Q: The target is a PDZ domain-containing protein from Pseudomonadota: MLRFGSPARPARPWLGMYTSEAEQRLVVSGLAKGAPADSAGVQLGDVVLEIAGERVSGLADMLRKVWRLGSAGVEIPLTVARDTDVTRLTVRSANRSDFLKKPQLQ

The starting antibody Fv, with heavy (HC) and light (LC) chains each numbered sequentially, is: VH: EVQLVESGGGLVQPGGSLRLSCAASGFTFSSYFMSWVRQAPGKGLEWVSLITSRGSDTYYADSVKGRFTISRDNSKNTLYLQMNSLRAEDTAVYYCARDLWSPGGDPNGVWGQGTLVTVSS VL: DIQMTQSPSSLSASVGDRVTITCQASQDIDKFLNWYQQKPGKAPKLLIYDATKLQTGVPSRFSGSGSGTDFTFTISSLQPEDIATYYCQQDHKTPETFGQGTKVEIK

A model of the two together, with the target as the first chain:
Amino acid sequence: MLRFGSPARPARPWLGMYTSEAEQRLVVSGLAKGAPADSAGVQLGDVVLEIAGERVSGLADMLRKVWRLGSAGVEIPLTVARDTDVTRLTVRSANRSDFLKKPQLQ
Amino acid sequence: EVQLVESGGGLVQPGGSLRLSCAASGFTFSSYFMSWVRQAPGKGLEWVSLITSRGSDTYYADSVKGRFTISRDNSKNTLYLQMNSLRAEDTAVYYCARDLWSPGGDPNGVWGQGTLVTVSS
Amino acid sequence: DIQMTQSPSSLSASVGDRVTITCQASQDIDKFLNWYQQKPGKAPKLLIYDATKLQTGVPSRFSGSGSGTDFTFTISSLQPEDIATYYCQQDHKTPETFGQGTKVEIK
Repeated sequence: MLRFGSPARPARPWLGMYTSEAEQRLVVSGLAKGAPADSAGVQLGDVVLEIAGERVSGLADMLRKVWRLGSAGVEIPLTVARDTDVTRLTVRSANRSDFLKKPQLQ
Repeated sequence: EVQLVESGGGLVQPGGSLRLSCAASGFTFSSYFMSWVRQAPGKGLEWVSLITSRGSDTYYADSVKGRFTISRDNSKNTLYLQMNSLRAEDTAVYYCARDLWSPGGDPNGVWGQGTLVTVSS
Repeated sequence: DIQMTQSPSSLSASVGDRVTITCQASQDIDKFLNWYQQKPGKAPKLLIYDATKLQTGVPSRFSGSGSGTDFTFTISSLQPEDIATYYCQQDHKTPETFGQGTKVEIK
């Protein structure tokens, strides 16, 4: 049996991480449970410093830098300020549609 | 070729000051976190300080907080360490290193050859 | 601070032997564990990053494994040029910390 090939465009990387901007800093304000960022150890209150070694200036800039790294499944190097320390995380991005279809996430 | 070259080490008395420089070449310096790591004679490696790619955030080991200041000038591709109130236990070879993340996800793998700081009466 | 404990502090082995060094973190550092080689008078050289990944240009006889708190570094067949001190290092969270080192010698 033959099956048709890949989609026309690869899905954008999705982290399941929500941020708000406060005093020129991008702060993690929400996490989808079990999504890539939550699973990677991102915490509420983390300040996003860099994506893959590049400073982010806001949400749109962060998303642009994430999307530039590849398609869904690409690893996203993330650097956060947490409490008084800097912490490194690697977030394995996902296809948002595939994630939301999982039964335990109804 | 990627290179880091430290300079500014020497002999200094306790309580004195010294400024180390690290000249970077062969890569986009402004894209990388940079750190200083030191090694006392016959001892292991000790991380000293970290600075973000744009210089907006700095972090220090407890042993040097309040005495050392890391900085960078991205227009000159140069990393600095200002060391004040020096103590005998600061005697070490000081390495600069490209730290944590690089563009494209490659880790830190580049170190300078080091510069010796000796703090002695 | 995250403490890194290496074992053993020194070892002596013959050319061709399998060498194993362990590193234990005082708390979970995920995979953010690096292995360095340092020869006398030289800067450290990165061999393994993210616990298991071989740095470009490093011979395949070097390998790493583990995650969380327990990590292992292996030289599958020790060569004369592998005489050095080896360090583990966590770069998960500042302050970054190193193990105390393992001196490897040839019999």

All structures and binding outcomes here are computed, not measured. What does HC Y59M+S102Q do?

A: The pair is predicted to diminish binding. In CDR-H2, HC Y59 lies against target D85 and V86, whereas methionine finds no lasting contact. In CDR-H3, HC Q102 loses serine's faint touch on target A52. The pose shifts and CDR-H3 loses its packing on target R88, though neither substitution can be blamed alone.

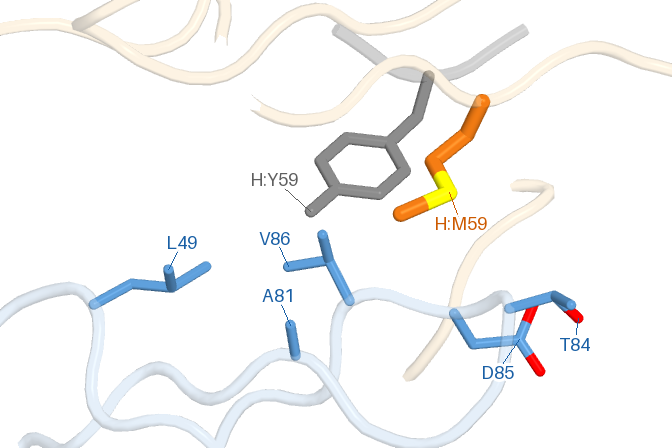
HC Y59M near target D85 and V86, with the old side chain gray, the new one orange and target residues blue. Here and below, any dashes link polar atoms that lie close in one sampled model; the text follows the consensus of the predictions, so the two can differ.

Q: And HC Y59N alone?

A: It is predicted to be severely damaging. No reliable pose emerges, perhaps because the small, polar asparagine cannot replace a ring spanning target D85 and V86.

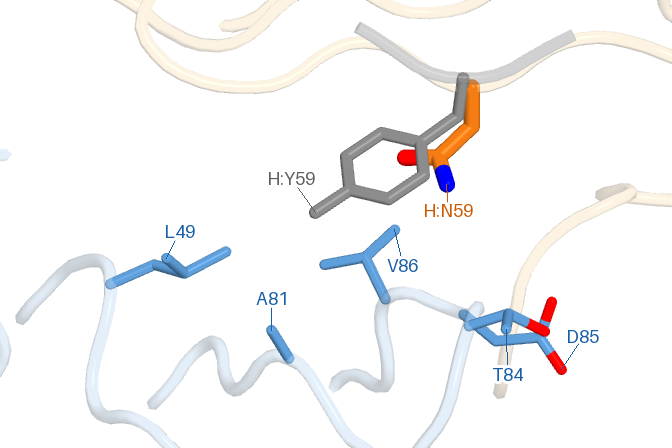
HC Y59N, overlaid on the earlier pose, near target D85 and V86.

Q: What about HC R54L, in the same loop?

A: This is expected to help, and it is kept. Both side chains rest against target R55, so leucine plausibly preserves the packing while removing repulsion between two positive charges.

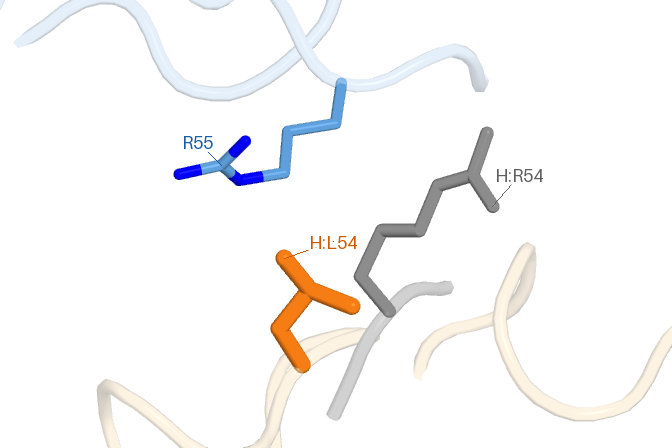
HC R54L beside target R55.

Q: How does LC K93Y fare in CDR-L3?

A: The variant is predicted to bind far more weakly. Lysine lies against target D85, and with tyrosine the complex cannot be placed confidently. A flexible, positive side chain probably suits that acidic neighbor better than a bulky ring.

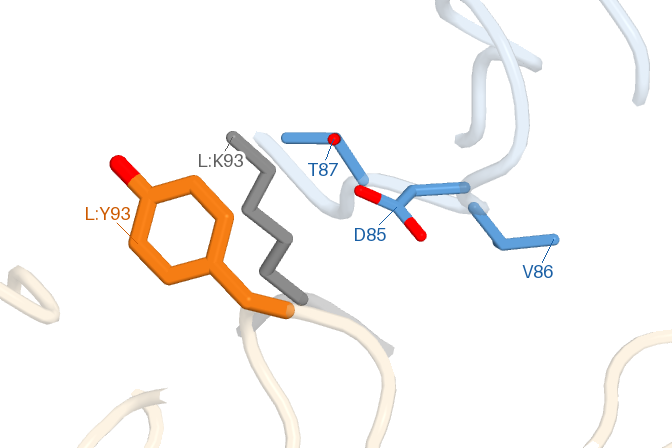
LC K93Y, overlaid on the earlier pose, near target D85, V86 and T87.

Q: And HC F33A, in CDR-H1?

A: It is predicted to destabilize the complex greatly. Phenylalanine covers target L49, E50 and T79 on two strands. Alanine yields no dependable pose, presumably because a methyl group cannot fill that space.

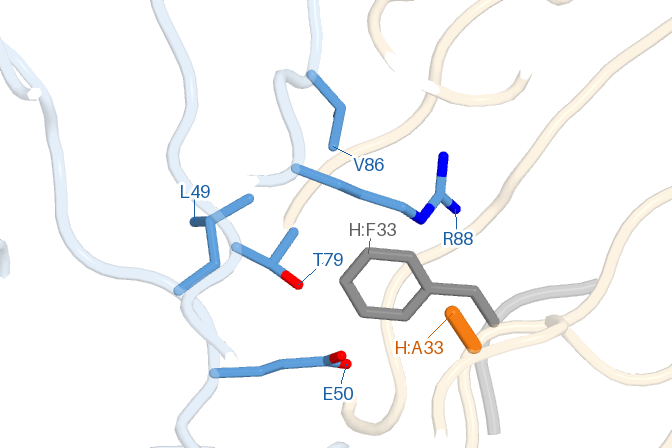
HC F33A near target L49, E50 and T79.

Q: What happens with HC W101F, in CDR-H3?

A: It is predicted to be tolerated, with no clear gain, so tryptophan stays. Tryptophan contacts target P77, L78, T79 and R88 and hydrogen-bonds to T79. Phenylalanine retains target P77 and R88 and adds G53, suggesting that this hydrogen bond is dispensable.

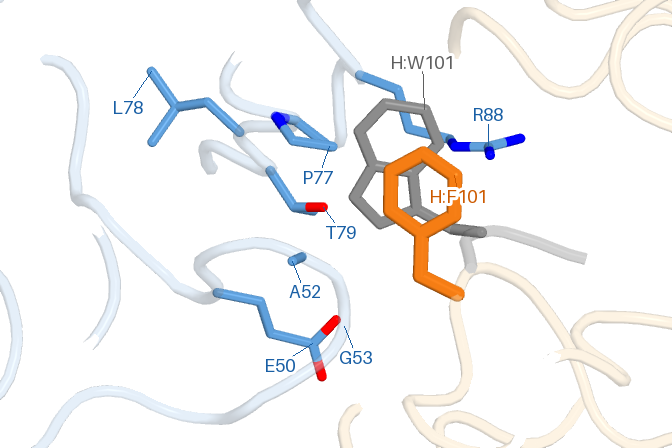
HC W101F among target G53, P77, T79 and R88.

Q: What does HC S53I do in CDR-H2?

A: It is expected to hurt badly. Serine only grazes target E50 and R55, yet isoleucine leaves no convincing pose. A branched, nonpolar group may fit poorly beside those charges.

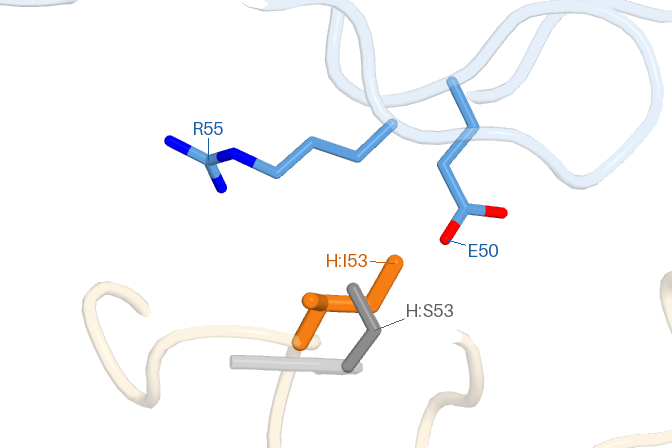
HC S53I near target E50 and R55.

Q: And HC D57F, further along that loop?

A: This is predicted to boost binding, and it joins HC R54L in the best design so far. Aspartate hardly reaches target L49, whereas phenylalanine settles against R25, V47, L49 and A81, a largely nonpolar patch that likely favors a ring. HC Y59 also gains hydrogen bonds to the backbone of target R82 and D85. LC D30 gains one to target T90, while LC K31 loses target E75 and T90.

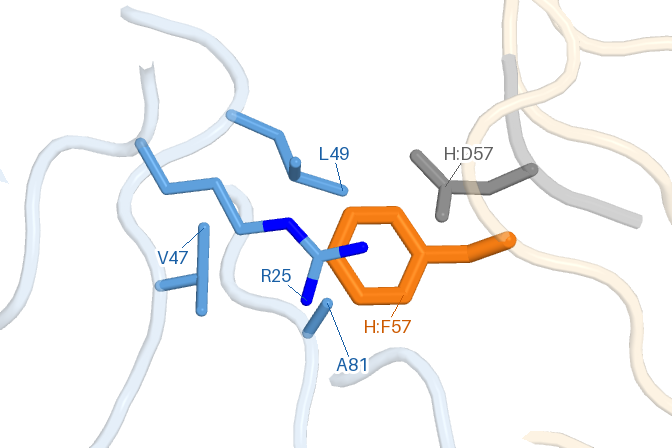
HC D57F among target R25, V47, L49 and A81.

Q: What about LC F32D, in CDR-L1?

A: Weaker binding is predicted. Phenylalanine contacts target R88 and L89. Aspartate forms a salt bridge with the arginine but loses the leucine, and the hydrogen bond from HC S53 to target R55 disappears. The new charge pair apparently does not repay those losses.

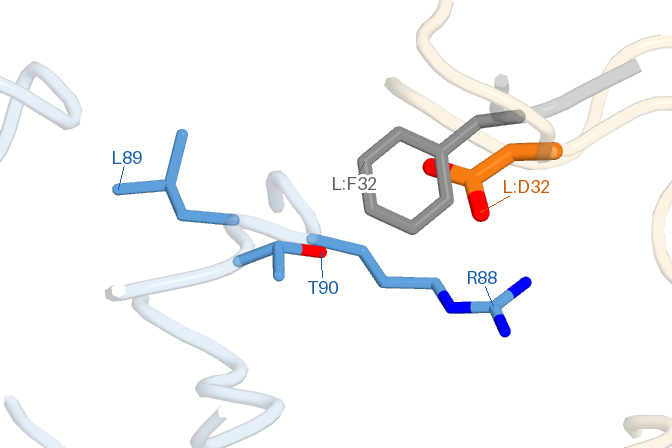
LC F32D near target R88, L89 and T90.

Q: How does HC F33Y+L100N fare?

A: Together they are predicted to be highly damaging. HC Y33 keeps target E50 and T79 but loses L49, and HC S30 and S53 lose their hydrogen bonds to target R55. HC position 100, in CDR-H3, has no persistent target contact either way. The added hydroxyl may fit poorly, or asparagine may disturb its loop, but this variant cannot separate the two.

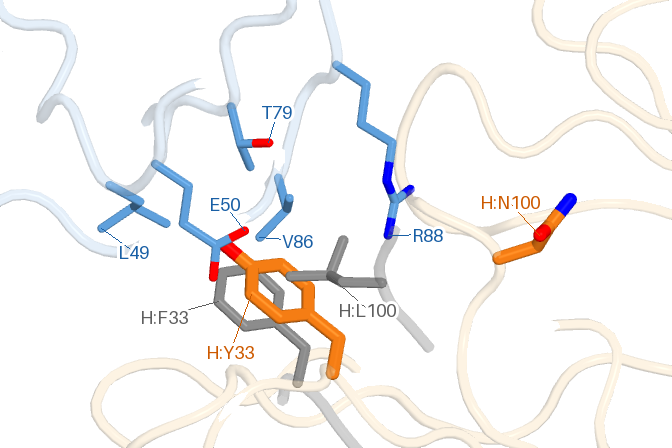
HC F33Y+L100N near target L49, E50, T79 and R88.

Q: And HC S53G+L54V?

A: This pair is predicted to diminish binding sharply, with no trustworthy pose. Beforehand, serine hydrogen-bonds to target R55 and leucine leans against it. Glycine lacks the hydroxyl and valine has less reach, so either could loosen that hold.

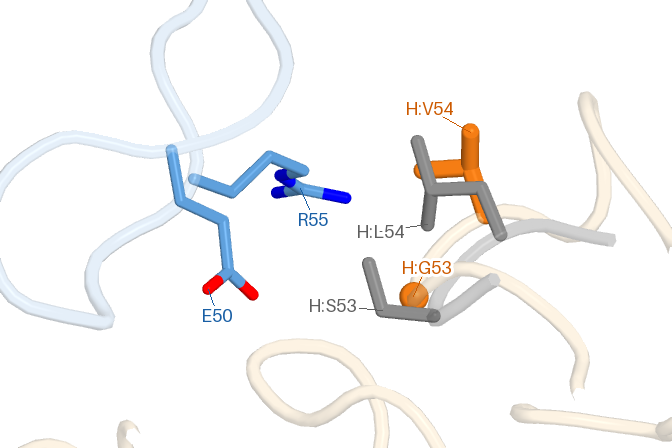
HC S53G+L54V near target E50 and R55.

Q: What does HC Y59F do?

A: It is expected to hurt greatly. The ring still meets target T84, D85 and V86, but the hydrogen bonds to the backbone of target R82 and D85 vanish. Since only the hydroxyl is removed, those bonds appear important.

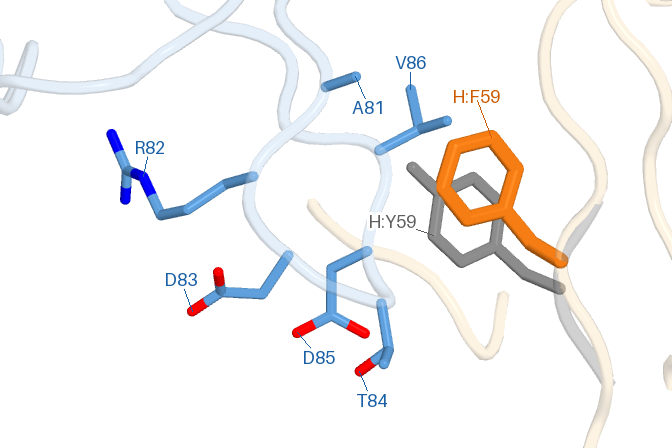
HC Y59F near target R82, T84, D85 and V86.

Q: What about HC F33L+LC F32Y?

A: Much weaker binding is predicted. HC L33 keeps target E50 but loses L49 and T79. LC Y32 keeps target R88 and trades L89 for hydrogen bonds to T90. Among other shifts, HC S53 loses its hydrogen bond to target R55. The missing HC ring is a plausible cause, given the alanine variant, but neither substitution is isolated.

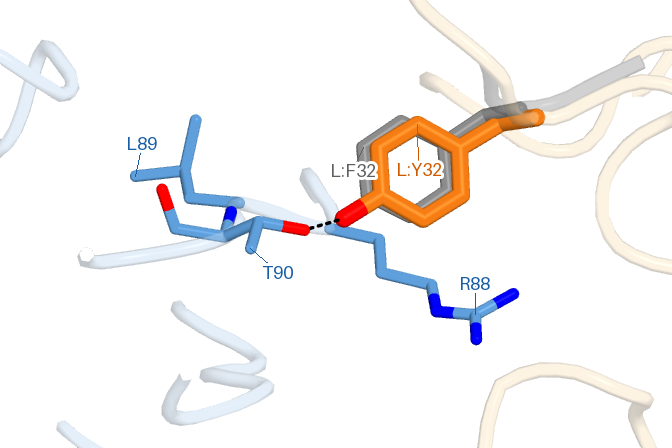
LC F32Y near target R88, L89 and T90.

Q: And HC Y59Q?

A: It is predicted to destabilize the complex severely. Glutamine hydrogen-bonds to target D85 and the T84 backbone, but gives up tyrosine's packing and original backbone bonds. HC F57 also loses target R25 and V47. Polar contacts without the ring seem insufficient.

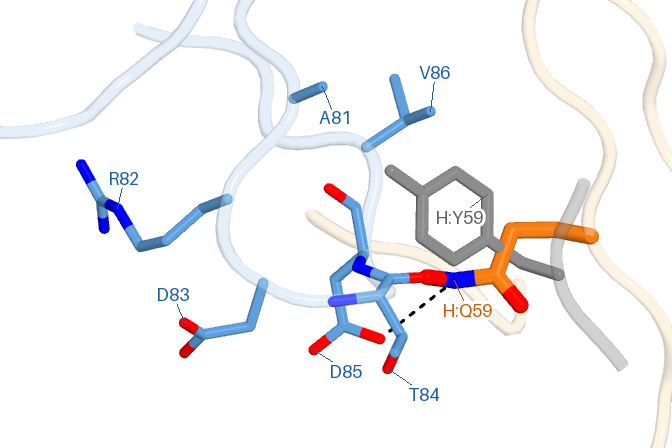
HC Y59Q near target R82, T84, D85 and V86.

Q: How does HC S53D+P103G fare?

A: The pair is predicted to be advantageous, and both are carried forward. HC D53 replaces a hydrogen bond to target R55 with a salt bridge, despite sitting near the negative target E50. In CDR-H3, proline's packing against target E54 gives way to backbone hydrogen bonds from HC G103 and G104 to target G53. Glycine's flexibility and free amide hydrogen may permit this pairing, but each substitution's share is unknown.

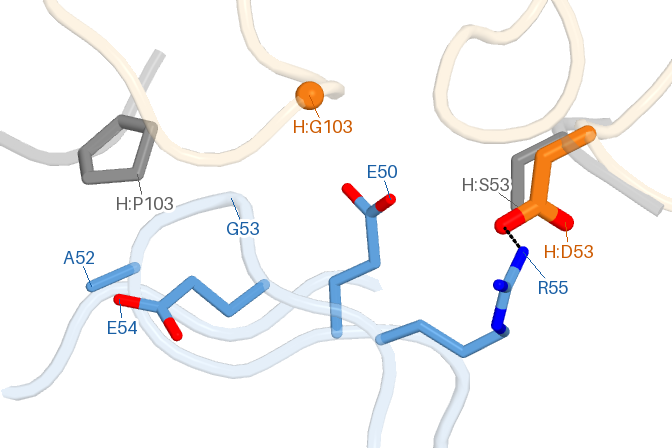
HC S53D+P103G near target E50, G53, E54 and R55.

Q: What about HC L54Q+LC H92R?

A: The predicted effect is neutral, and neither is kept. HC Q54 still lies against target R55, although HC S30 loses its bond there. In CDR-L3, LC R92 preserves histidine's hydrogen bonds to the target R88 backbone, probably because main-chain pairing depends little on the side chain.

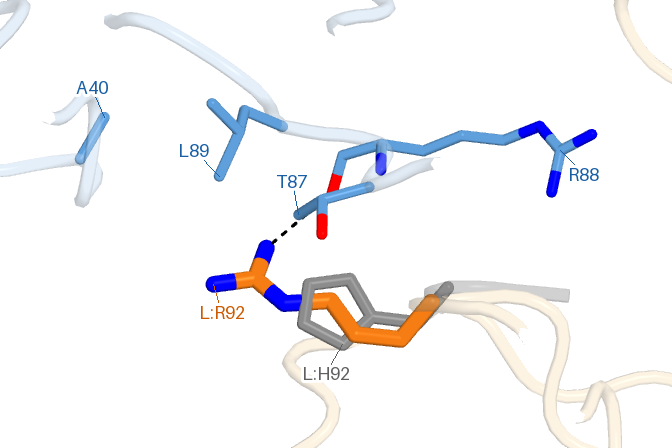
LC H92R near target T87, R88 and L89.

Q: Which design is best overall?

A: HC S53D+R54L+D57F+P103G is predicted to bind far more tightly than the start, with a confidently modelled interface. Its sequence is: VH: EVQLVESGGGLVQPGGSLRLSCAASGFTFSSYFMSWVRQAPGKGLEWVSLITDLGSFTYYADSVKGRFTISRDNSKNTLYLQMNSLRAEDTAVYYCARDLWSGGGDPNGVWGQGTLVTVSS VL: DIQMTQSPSSLSASVGDRVTITCQASQDIDKFLNWYQQKPGKAPKLLIYDATKLQTGVPSRFSGSGSGTDFTFTISSLQPEDIATYYCQQDHKTPETFGQGTKVEIK

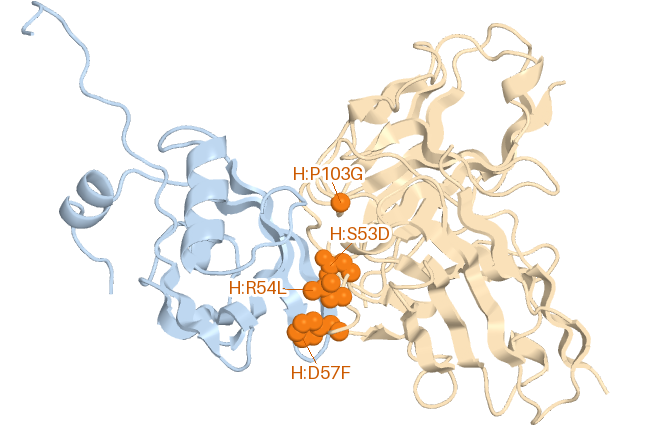
The whole final complex, target pale blue and binder pale orange, with side chains that differ from the start as orange spheres.

Q: What does this target want from a binder?

A: The predictions favor aromatic rings over its strands: HC F33 on target L49, E50 and T79, HC F57 on the patch around target V47 and A81, and LC F32 on target R88 and L89. HC position 59 favors tyrosine, apparently for both ring and hydroxyl, while HC position 101 accepts tryptophan or phenylalanine.

Near target R55, they favor an uncharged residue such as leucine at HC position 54, and HC D53 when paired with HC G103. Target R88 takes salt bridges from HC D99 and LC E96. Backbone pairing completes the interface, joining LC H92 and T94 to target R88 and V86, and HC G103 and G104 to target G53.

They disfavor replacing HC F33 or Y59, putting isoleucine at HC position 53 or tyrosine at LC position 93, and trading the LC F32 ring for a negative charge.